# Editing a minibinder against acylphosphatase

The target is acylphosphatase from Rhizobiaceae.

Target sequence: MTAKADQMTVGFTFSGRLEPQGFVAFAEHRAARLSLGLTIASCDRDRCRLTLSGPEALIDAFEMAVSLGPYDSIVLDVSRFQTDEDLPAKAAS

Starting binder: SVEEVIKGFDEEEKEMYEEFKKMSEKQLKKVYKSQVKIVKANGLSEESIEVLKKVRAVIQVLL

Predicted structure:
């Protein structure tokens, strides 16, 4: 694990048939176990958007685990997006 | 434990386990993604979702 020099921040959209409360709890549990910084932007029955900060290898592990999902959620698609952490503030508008 | 989870597999899951245990982690990820495509192609039918859940359960004991 190489945590010192570089941390990444990556956005994810998990789409499918989600149980929002259970999905968020599952994602939070996994991020905590991997010592990743997690922020939930939104989560409804169709989609969960979140950001993660940490080493890329651990972010990849999170993605795989959460893509399998908890009992009551079915994840059908996962995409990554660039967060505005790496962008000038005016890029948001 | 893993052993108790496998003991609880139904016949379809046991068959999958025997096939999937021969696969690499990379191959298992591809199997899961392929099963997701099947679920989408079937309009998220309950039957296709049940198969996806079984594939998920087997892969989880192997990873």
């Amino acid at each position: 694990m190489t945590a010192k020099a570089d941390q990444m921040t990556v956005g994810f959209t998990f789409s499918g048939r989600l149980e929002p409360q259970g999905f968020v709890a599952f994602a939070e549990h996994r991020a905590a176990r991997l010592s990743l910084g997690l922020t939930i932007a939104s989560c409804d029955r169709d989609r969960c958007r979140l950001t993660l900060s940490g080493p890329e290898a651990l972010i990849d592990a999170f993605e795989m685990a959460v893509s399998l999902g908890p009992y009551d959620s079915i994840v059908l698609d996962v995409s990554r997006f660039q967060t505005d952490e790496d962008l000038p503030a005016k890029a948001a508008s | 434990s893993v052993e108790e989870v496998i003991k609880g597999f139904d016949e379809e899951e046991k068959e999958m386990y025997e096939e999937f245990k021969k696969m690499s982690e990379k191959q298992l990820k591809k199997v899961y993604k392929s099963q997701v495509k099947i679920v989408k192609a079937n309009g998220l039918s309950e039957e296709s979702i049940e198969v996806l859940k079984k594939v998920r359960a087997v892969i989880q004991v192997l990873l």

However plausible, the structures and binding effects here are computed, not measured.

1. Q: Binder Lys29 rests against target Met64, while binder Arg56 hydrogen-bonds to the target backbone at Leu68, Pro70, Tyr71 and Ser73. Would Lys29 to Arg plus Arg56 to Ile disrupt binding? A: Yes, predicted binding is badly disrupted, and the starting design remains the incumbent. No reliable pose emerges, perhaps because an isoleucine side chain cannot donate hydrogen bonds, though either edit could contribute.

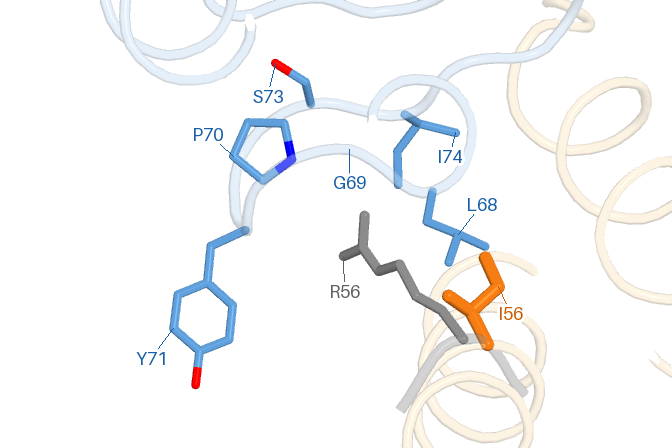
Arg56 to Ile, overlaid on the earlier pose near target Leu68 through Ile74, with the old side chain gray, the new one orange and target residues blue. In every panel, a dashed line is a polar contact in that particular model; only those that persist from model to model count as bonds in the text.

2. Q: The binder's loop residue Leu44 touches target Leu76, and Ile49, in its fourth helix, touches target Ile74. Does Leu44 to Met with Ile49 to Val strengthen or weaken the complex? A: Neither, by prediction, so the incumbent stays. Methionine keeps the contact and also reaches target Arg17, while valine only grazes target Arg17 and Ile74. Both edits keep hydrophobic character, which may explain the tolerance.

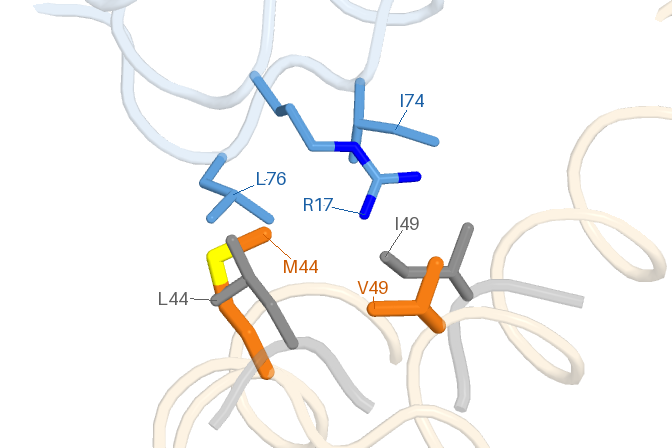
Leu44 to Met and Ile49 to Val beside target Arg17, Ile74 and Leu76.

3. Q: Binder Lys29 and Ile49 meet target Met64 and Ile74, respectively. How does predicted affinity change with Lys29 to Ile and Ile49 to Trp? A: It falls. The candidate cannot be placed with confidence. Tryptophan may be too bulky here, or branched isoleucine may replace lysine's flexible chain poorly.

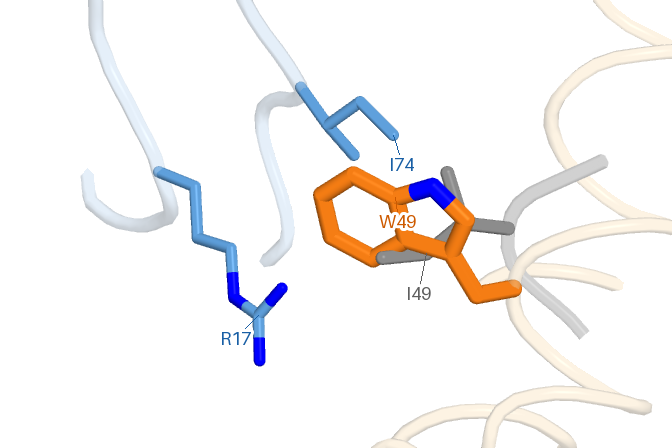
Ile49 to Trp beside target Arg17 and Ile74.

4. Q: Ile49 to Tyr and Arg56 to Val alter the binder's contacts with target Ile74 and the target loop leading up to it. What is the predicted consequence for binding? A: Decline, and a steep one. The pose is uncertain; plausibly valine leaves the loop's backbone without a partner while tyrosine crowds its neighbors.

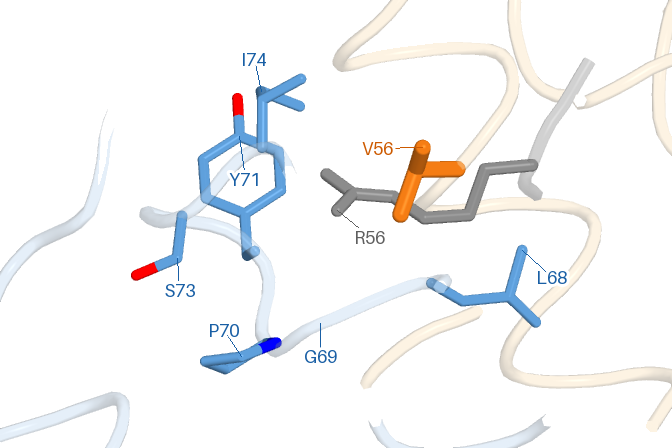
Arg56 to Val near target Leu68 through Ile74.

5. Q: Binder Tyr32 hydrogen-bonds to target Ser67's backbone and leans on target Leu68, while binder Lys53 touches target Ile74. Should Tyr32 to Lys with Lys53 to Ala count as a downgrade? A: Yes, a large predicted downgrade. No dependable complex forms. Losing both an aromatic ring and a long side chain probably removes useful packing.

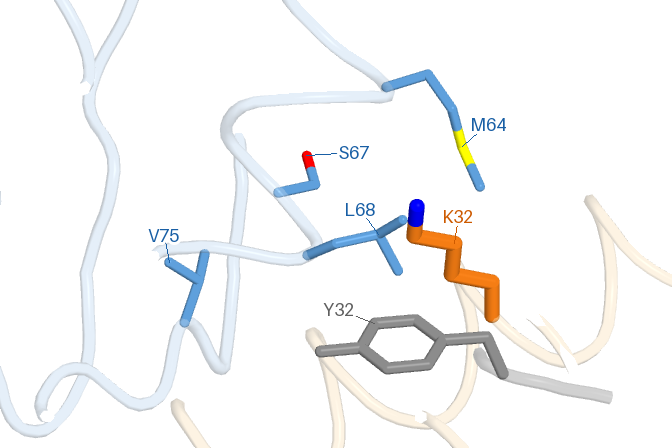
Tyr32 to Lys, overlaid on the earlier pose near target Met64, Ser67 and Leu68.

6. Q: Binder Val39 just brushes target Leu76, and binder Ile49 sits against target Ile74. Is it true that Val39 to Tyr with Ile49 to Asn would leave binding unaffected? A: No, predicted binding drops sharply. With no trustworthy pose, one guess is that polar asparagine suits the hydrophobic contact poorly; the larger tyrosine could also interfere.

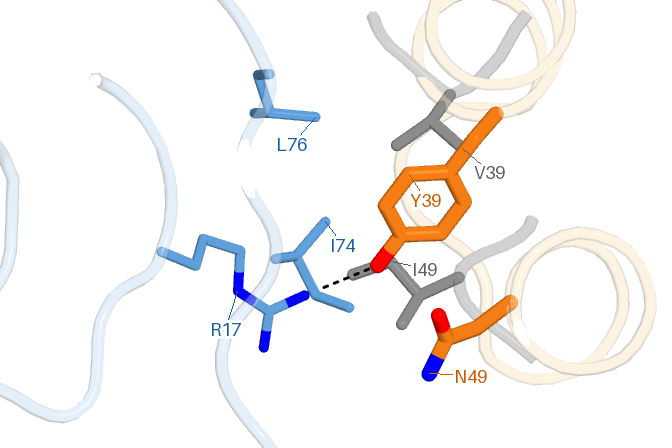
Ile49 to Asn and Val39 to Tyr near target Arg17, Ile74 and Leu76.

7. Q: Binder Tyr32 and Arg56 both touch target Leu68 and bond to nearby target backbone. Would Tyr32 to Ser plus Arg56 to Leu disrupt binding? A: Yes, severely, according to the prediction. The binder finds no convincing position. Serine likely covers too little surface, and leucine cannot supply arginine's hydrogen bonds.

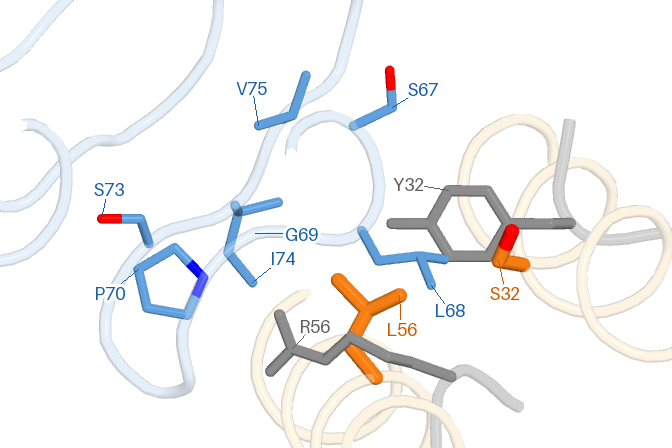
Arg56 to Leu and Tyr32 to Ser near target Ser67, Leu68, Pro70 and Ser73.

8. Q: Met16, in the binder's second helix, has no lasting target contact; Tyr32, in its third, meets target Ser67 and Leu68. Does Met16 to Leu with Tyr32 to His strengthen or weaken the complex? A: It strengthens the modelled complex, and both edits enter the new incumbent. Histidine lies against both target residues without the backbone bond, while binder Ile59 and Leu63 gain contacts with target Leu68 and Met64, respectively. The smaller ring may let the fourth helix settle closer, but Leu16 could also adjust the binder's fold.

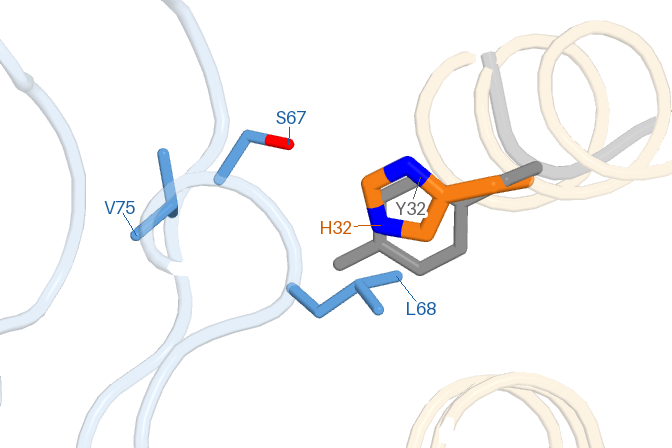
Tyr32 to His beside target Ser67, Leu68 and Val75.

9. Q: Binder Glu12 makes no persistent target contact, whereas binder Arg56 bonds to the target loop and touches target Leu68 and Tyr71. What happens to predicted affinity with Glu12 to Asp and Arg56 to Glu? A: It falls steeply. No clear pose results. Glutamate cannot donate arginine's hydrogen bonds, and apparently nothing compensates in this candidate; aspartate may also unsettle the second helix.

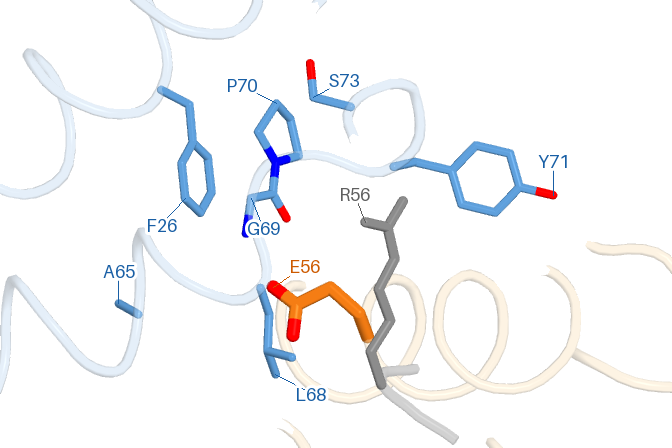
Arg56 to Glu near target Phe26, Leu68, Pro70, Tyr71 and Ser73.

10. Q: Binder Leu44 and Ile59 cover target Leu76 and Leu68, respectively. Which word sums up the predicted binding effect of Leu44 to Gln with Ile59 to Asn? A: Decline, by a wide margin. The placement is unreliable, probably because polar amides make poor partners for these leucines.

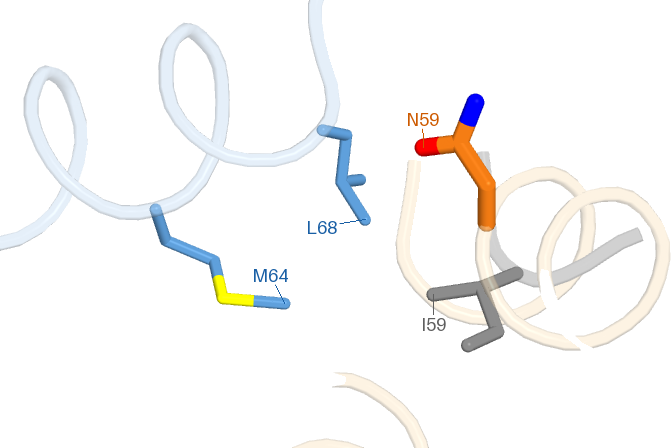
Ile59 to Asn, overlaid on the earlier pose near target Met64 and Leu68.

11. Q: Binder His32 contacts target Ser67 and Leu68, and binder Arg56 holds the target loop. Is His32 to Met with Arg56 to Thr a downgrade from the incumbent? A: Yes, a major one in the prediction. Methionine keeps histidine's partners, but threonine retains only a contact with target Leu68. The lost, unreplaced backbone bonds are the likelier cause.

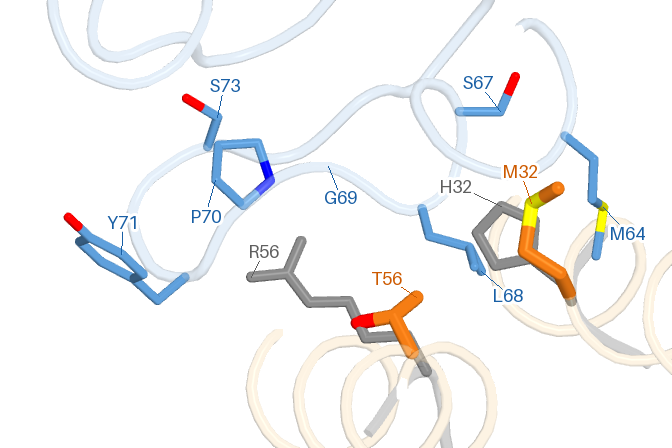
Arg56 to Thr and His32 to Met near target Ser67, Leu68, Pro70 and Tyr71.

12. Q: Binder Val36 nestles against target Leu76, while binder Arg56 bonds to the target loop. Is it true that Val36 to Leu with Arg56 to Leu would leave binding unaffected? A: No, computed binding drops heavily. No credible pose appears. Leucine again cannot make the loop bonds, and extra bulk at binder position 36 may add strain.

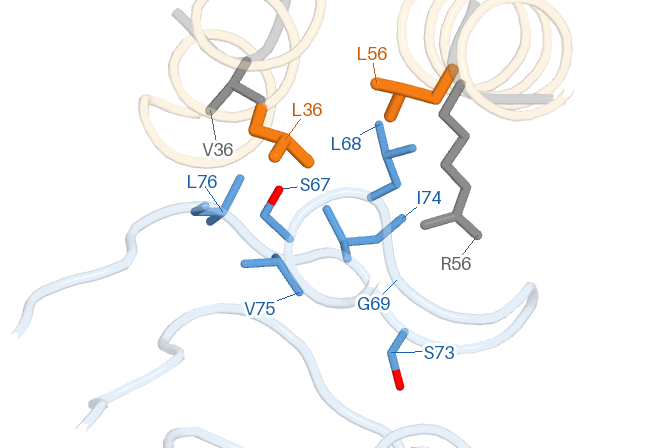
Arg56 to Leu and Val36 to Leu, overlaid on the earlier pose near target Leu68, Ser73 and Leu76.

13. Q: Binder Lys40 touches target Leu76, bonds to its backbone and forms a salt bridge with target Asp77. Would Lys40 to Met, along with Arg56 to Ile opposite the target loop, disrupt binding? A: Yes, predicted binding suffers greatly. The complex is poorly defined, plausibly because two hydrogen-bond donors give way to nonpolar side chains.

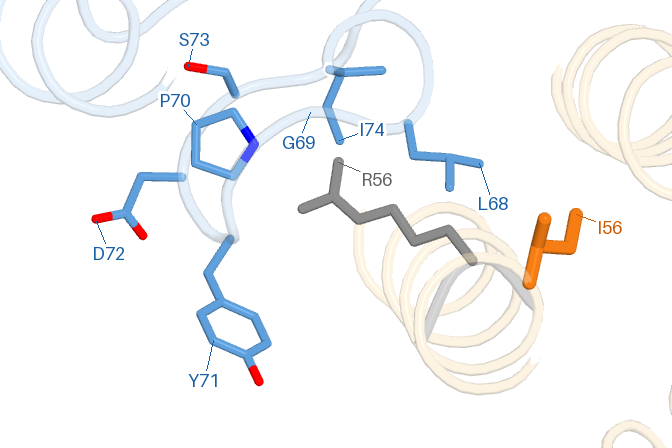
Arg56 to Ile, overlaid on the earlier pose near target Leu68 through Ile74.

14. Q: Binder Lys40 engages target Leu76 and Asp77, and binder Ile59 meets target Leu68. Does Lys40 to Gln with Ile59 to Asp strengthen or weaken the complex? A: It greatly weakens the modelled complex. No firm pose is found. Glutamine cannot form the salt bridge, and a charge beside the target's leucine is probably costly.

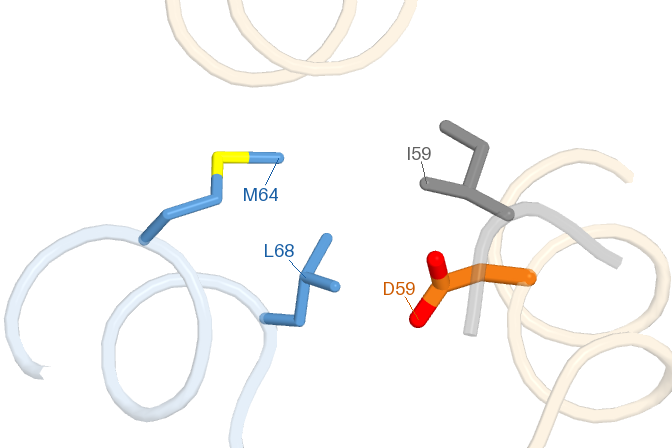
Ile59 to Asp, overlaid on the earlier pose near target Met64 and Leu68.

15. Q: Binder Lys40 pairs with target Asp77, and binder Lys53 lay against target Ile74 in the starting design. How does predicted affinity respond to Lys40 to Arg and Lys53 to Glu? A: It plunges. The binder's position is unresolved. Arginine preserves the charge, making the reversal at 53 the stronger suspect, although neither edit is tested alone.

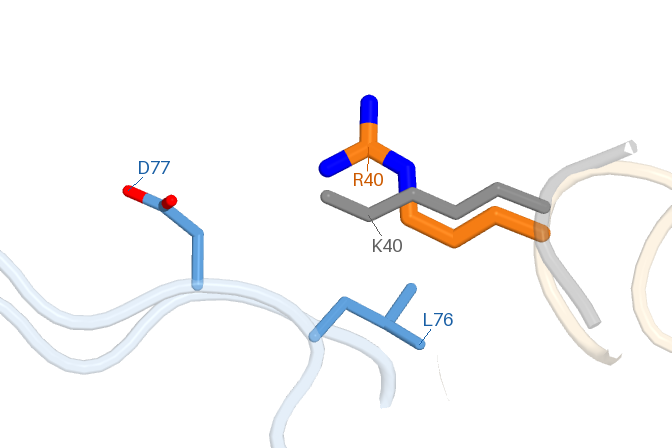
Lys40 to Arg beside target Leu76 and Asp77.

16. Q: Binder Lys29 touches target Met64, and binder His32 touches target Ser67 and Leu68. What is the expected binding consequence of Lys29 to Arg with His32 to Tyr? A: Decline. Arginine keeps target Met64 and tyrosine keeps target Leu68. Binder Leu52 gains target Ile74, but binder Ile59 and Gln60 lose target Leu68, and binder Leu63 loses target Met64. The larger side chains may hold the end of the fourth helix away.

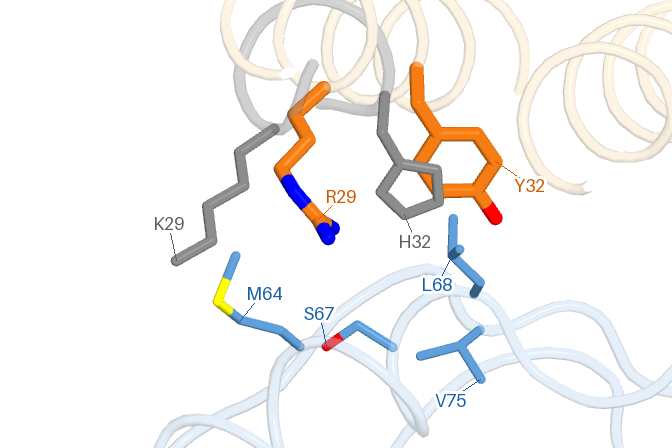
His32 to Tyr and Lys29 to Arg near target Met64, Ser67 and Leu68.

17. Q: Glu25, in the binder's third helix, has no stable target contact, while binder Arg56 bonds to the target loop. Should Glu25 to Met with Arg56 to Glu count as a downgrade? A: No, it is a large predicted upgrade, and both edits join the incumbent. Methionine skims target Met64, and glutamate rests on target Leu68. Binder Lys53 now bonds to the backbone of target Pro70 and Ser73, and binder Gln60 trades a backbone bond with target Gly69 for a bond to target Arg30. Lysine seems to inherit arginine's job. Since Arg56 to Glu also appears in candidate 9, the accompanying edit evidently matters, but methionine's faint contact does not explain the difference.

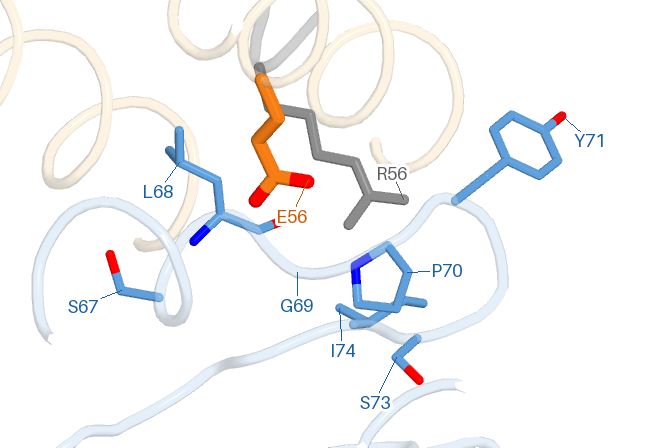
Arg56 to Glu near target Ser67 through Ile74.

18. Q: Met23, in a binder loop, has no regular target contact; binder Lys53 bonds to the target loop and touches target Tyr71. Is it true that Met23 to Tyr with Lys53 to Asn would leave binding unaffected? A: No, predicted binding drops a long way. Neither new residue holds a target contact. Asparagine is probably too short to reach the backbone that lysine binds.

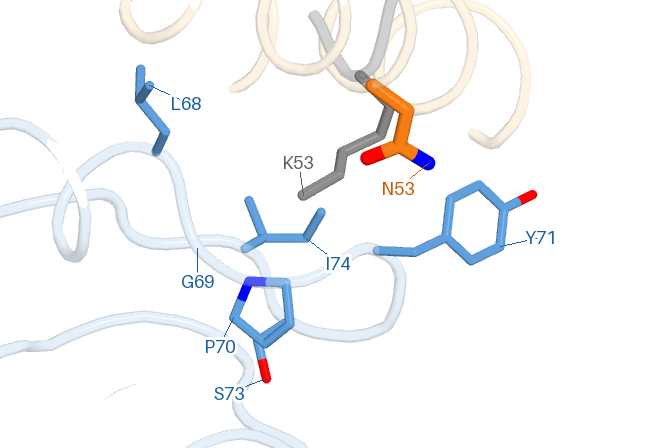
Lys53 to Asn near target Pro70, Tyr71, Ser73 and Ile74.

19. Q: Neither Met23 nor Lys26 of the binder consistently touches the target. Would Met23 to Tyr plus Lys26 to Ala disrupt binding? A: No, predicted binding looks undisturbed, and the incumbent stays. Both replacements likewise lack lasting contacts. Tolerance of tyrosine here points to Lys53 to Asn as the damaging edit in candidate 18.

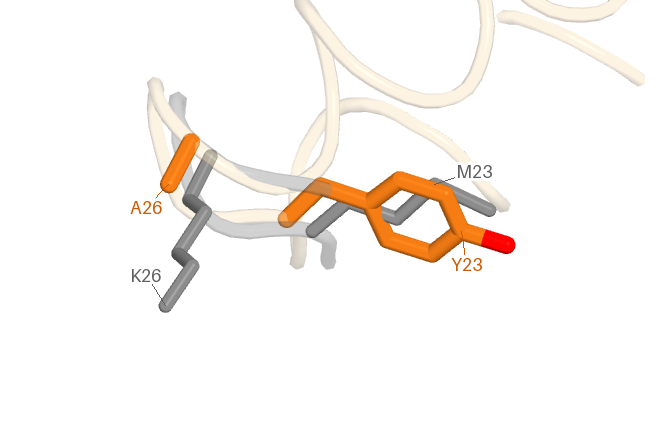
Met23 to Tyr and Lys26 to Ala, with no target residue close enough to draw.

The best design is candidate 17, predicted to be far better than the start. It carries Met16 to Leu, Glu25 to Met, Tyr32 to His and Arg56 to Glu.

Final binder: SVEEVIKGFDEEEKELYEEFKKMSMKQLKKVHKSQVKIVKANGLSEESIEVLKKVEAVIQVLL

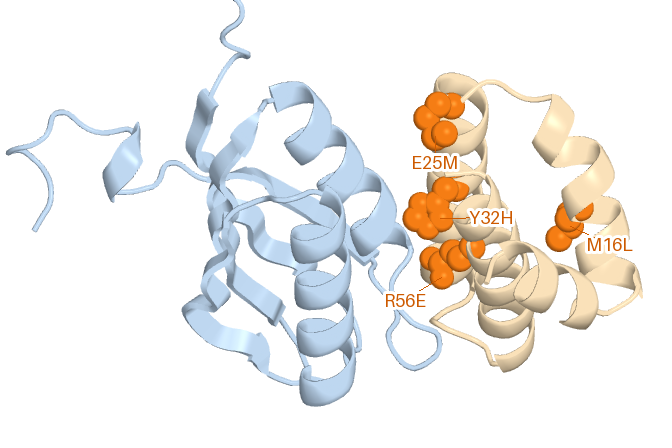
The whole final complex, with the target pale blue, the binder pale orange and side chains that differ from the start as orange spheres.

The predictions favor a binder that covers two hydrophobic patches. At the first, binder His32, Glu56, Ile59, Gln60 and Leu63 gather around target Leu68, while binder Lys29 and Leu63 meet target Met64. At the second, binder Val36, Lys40 and Leu44 surround target Leu76, and binder Ile49 meets target Ile74. Moderately sized nonpolar side chains suit binder positions 36, 44, 49 and 59, and the best designs have histidine's compact ring at 32.

They also favor a long hydrogen-bond donor reaching the target backbone at Pro70 and Ser73, supplied by binder Arg56 at first and by binder Lys53 at the end. Binder Lys40 adds a bond to target Leu76's backbone, and binder Gln60 bonds to target Arg30 and to target Ala65's backbone.

The predictions argue against polar side chains at binder position 59, bulky or polar ones at 49, shortening or reversing the charge of Lys53, and removing Arg56 unless another donor takes over. Because every candidate pairs two edits, these preferences are inferences, and an edit's predicted effect can depend on its partner.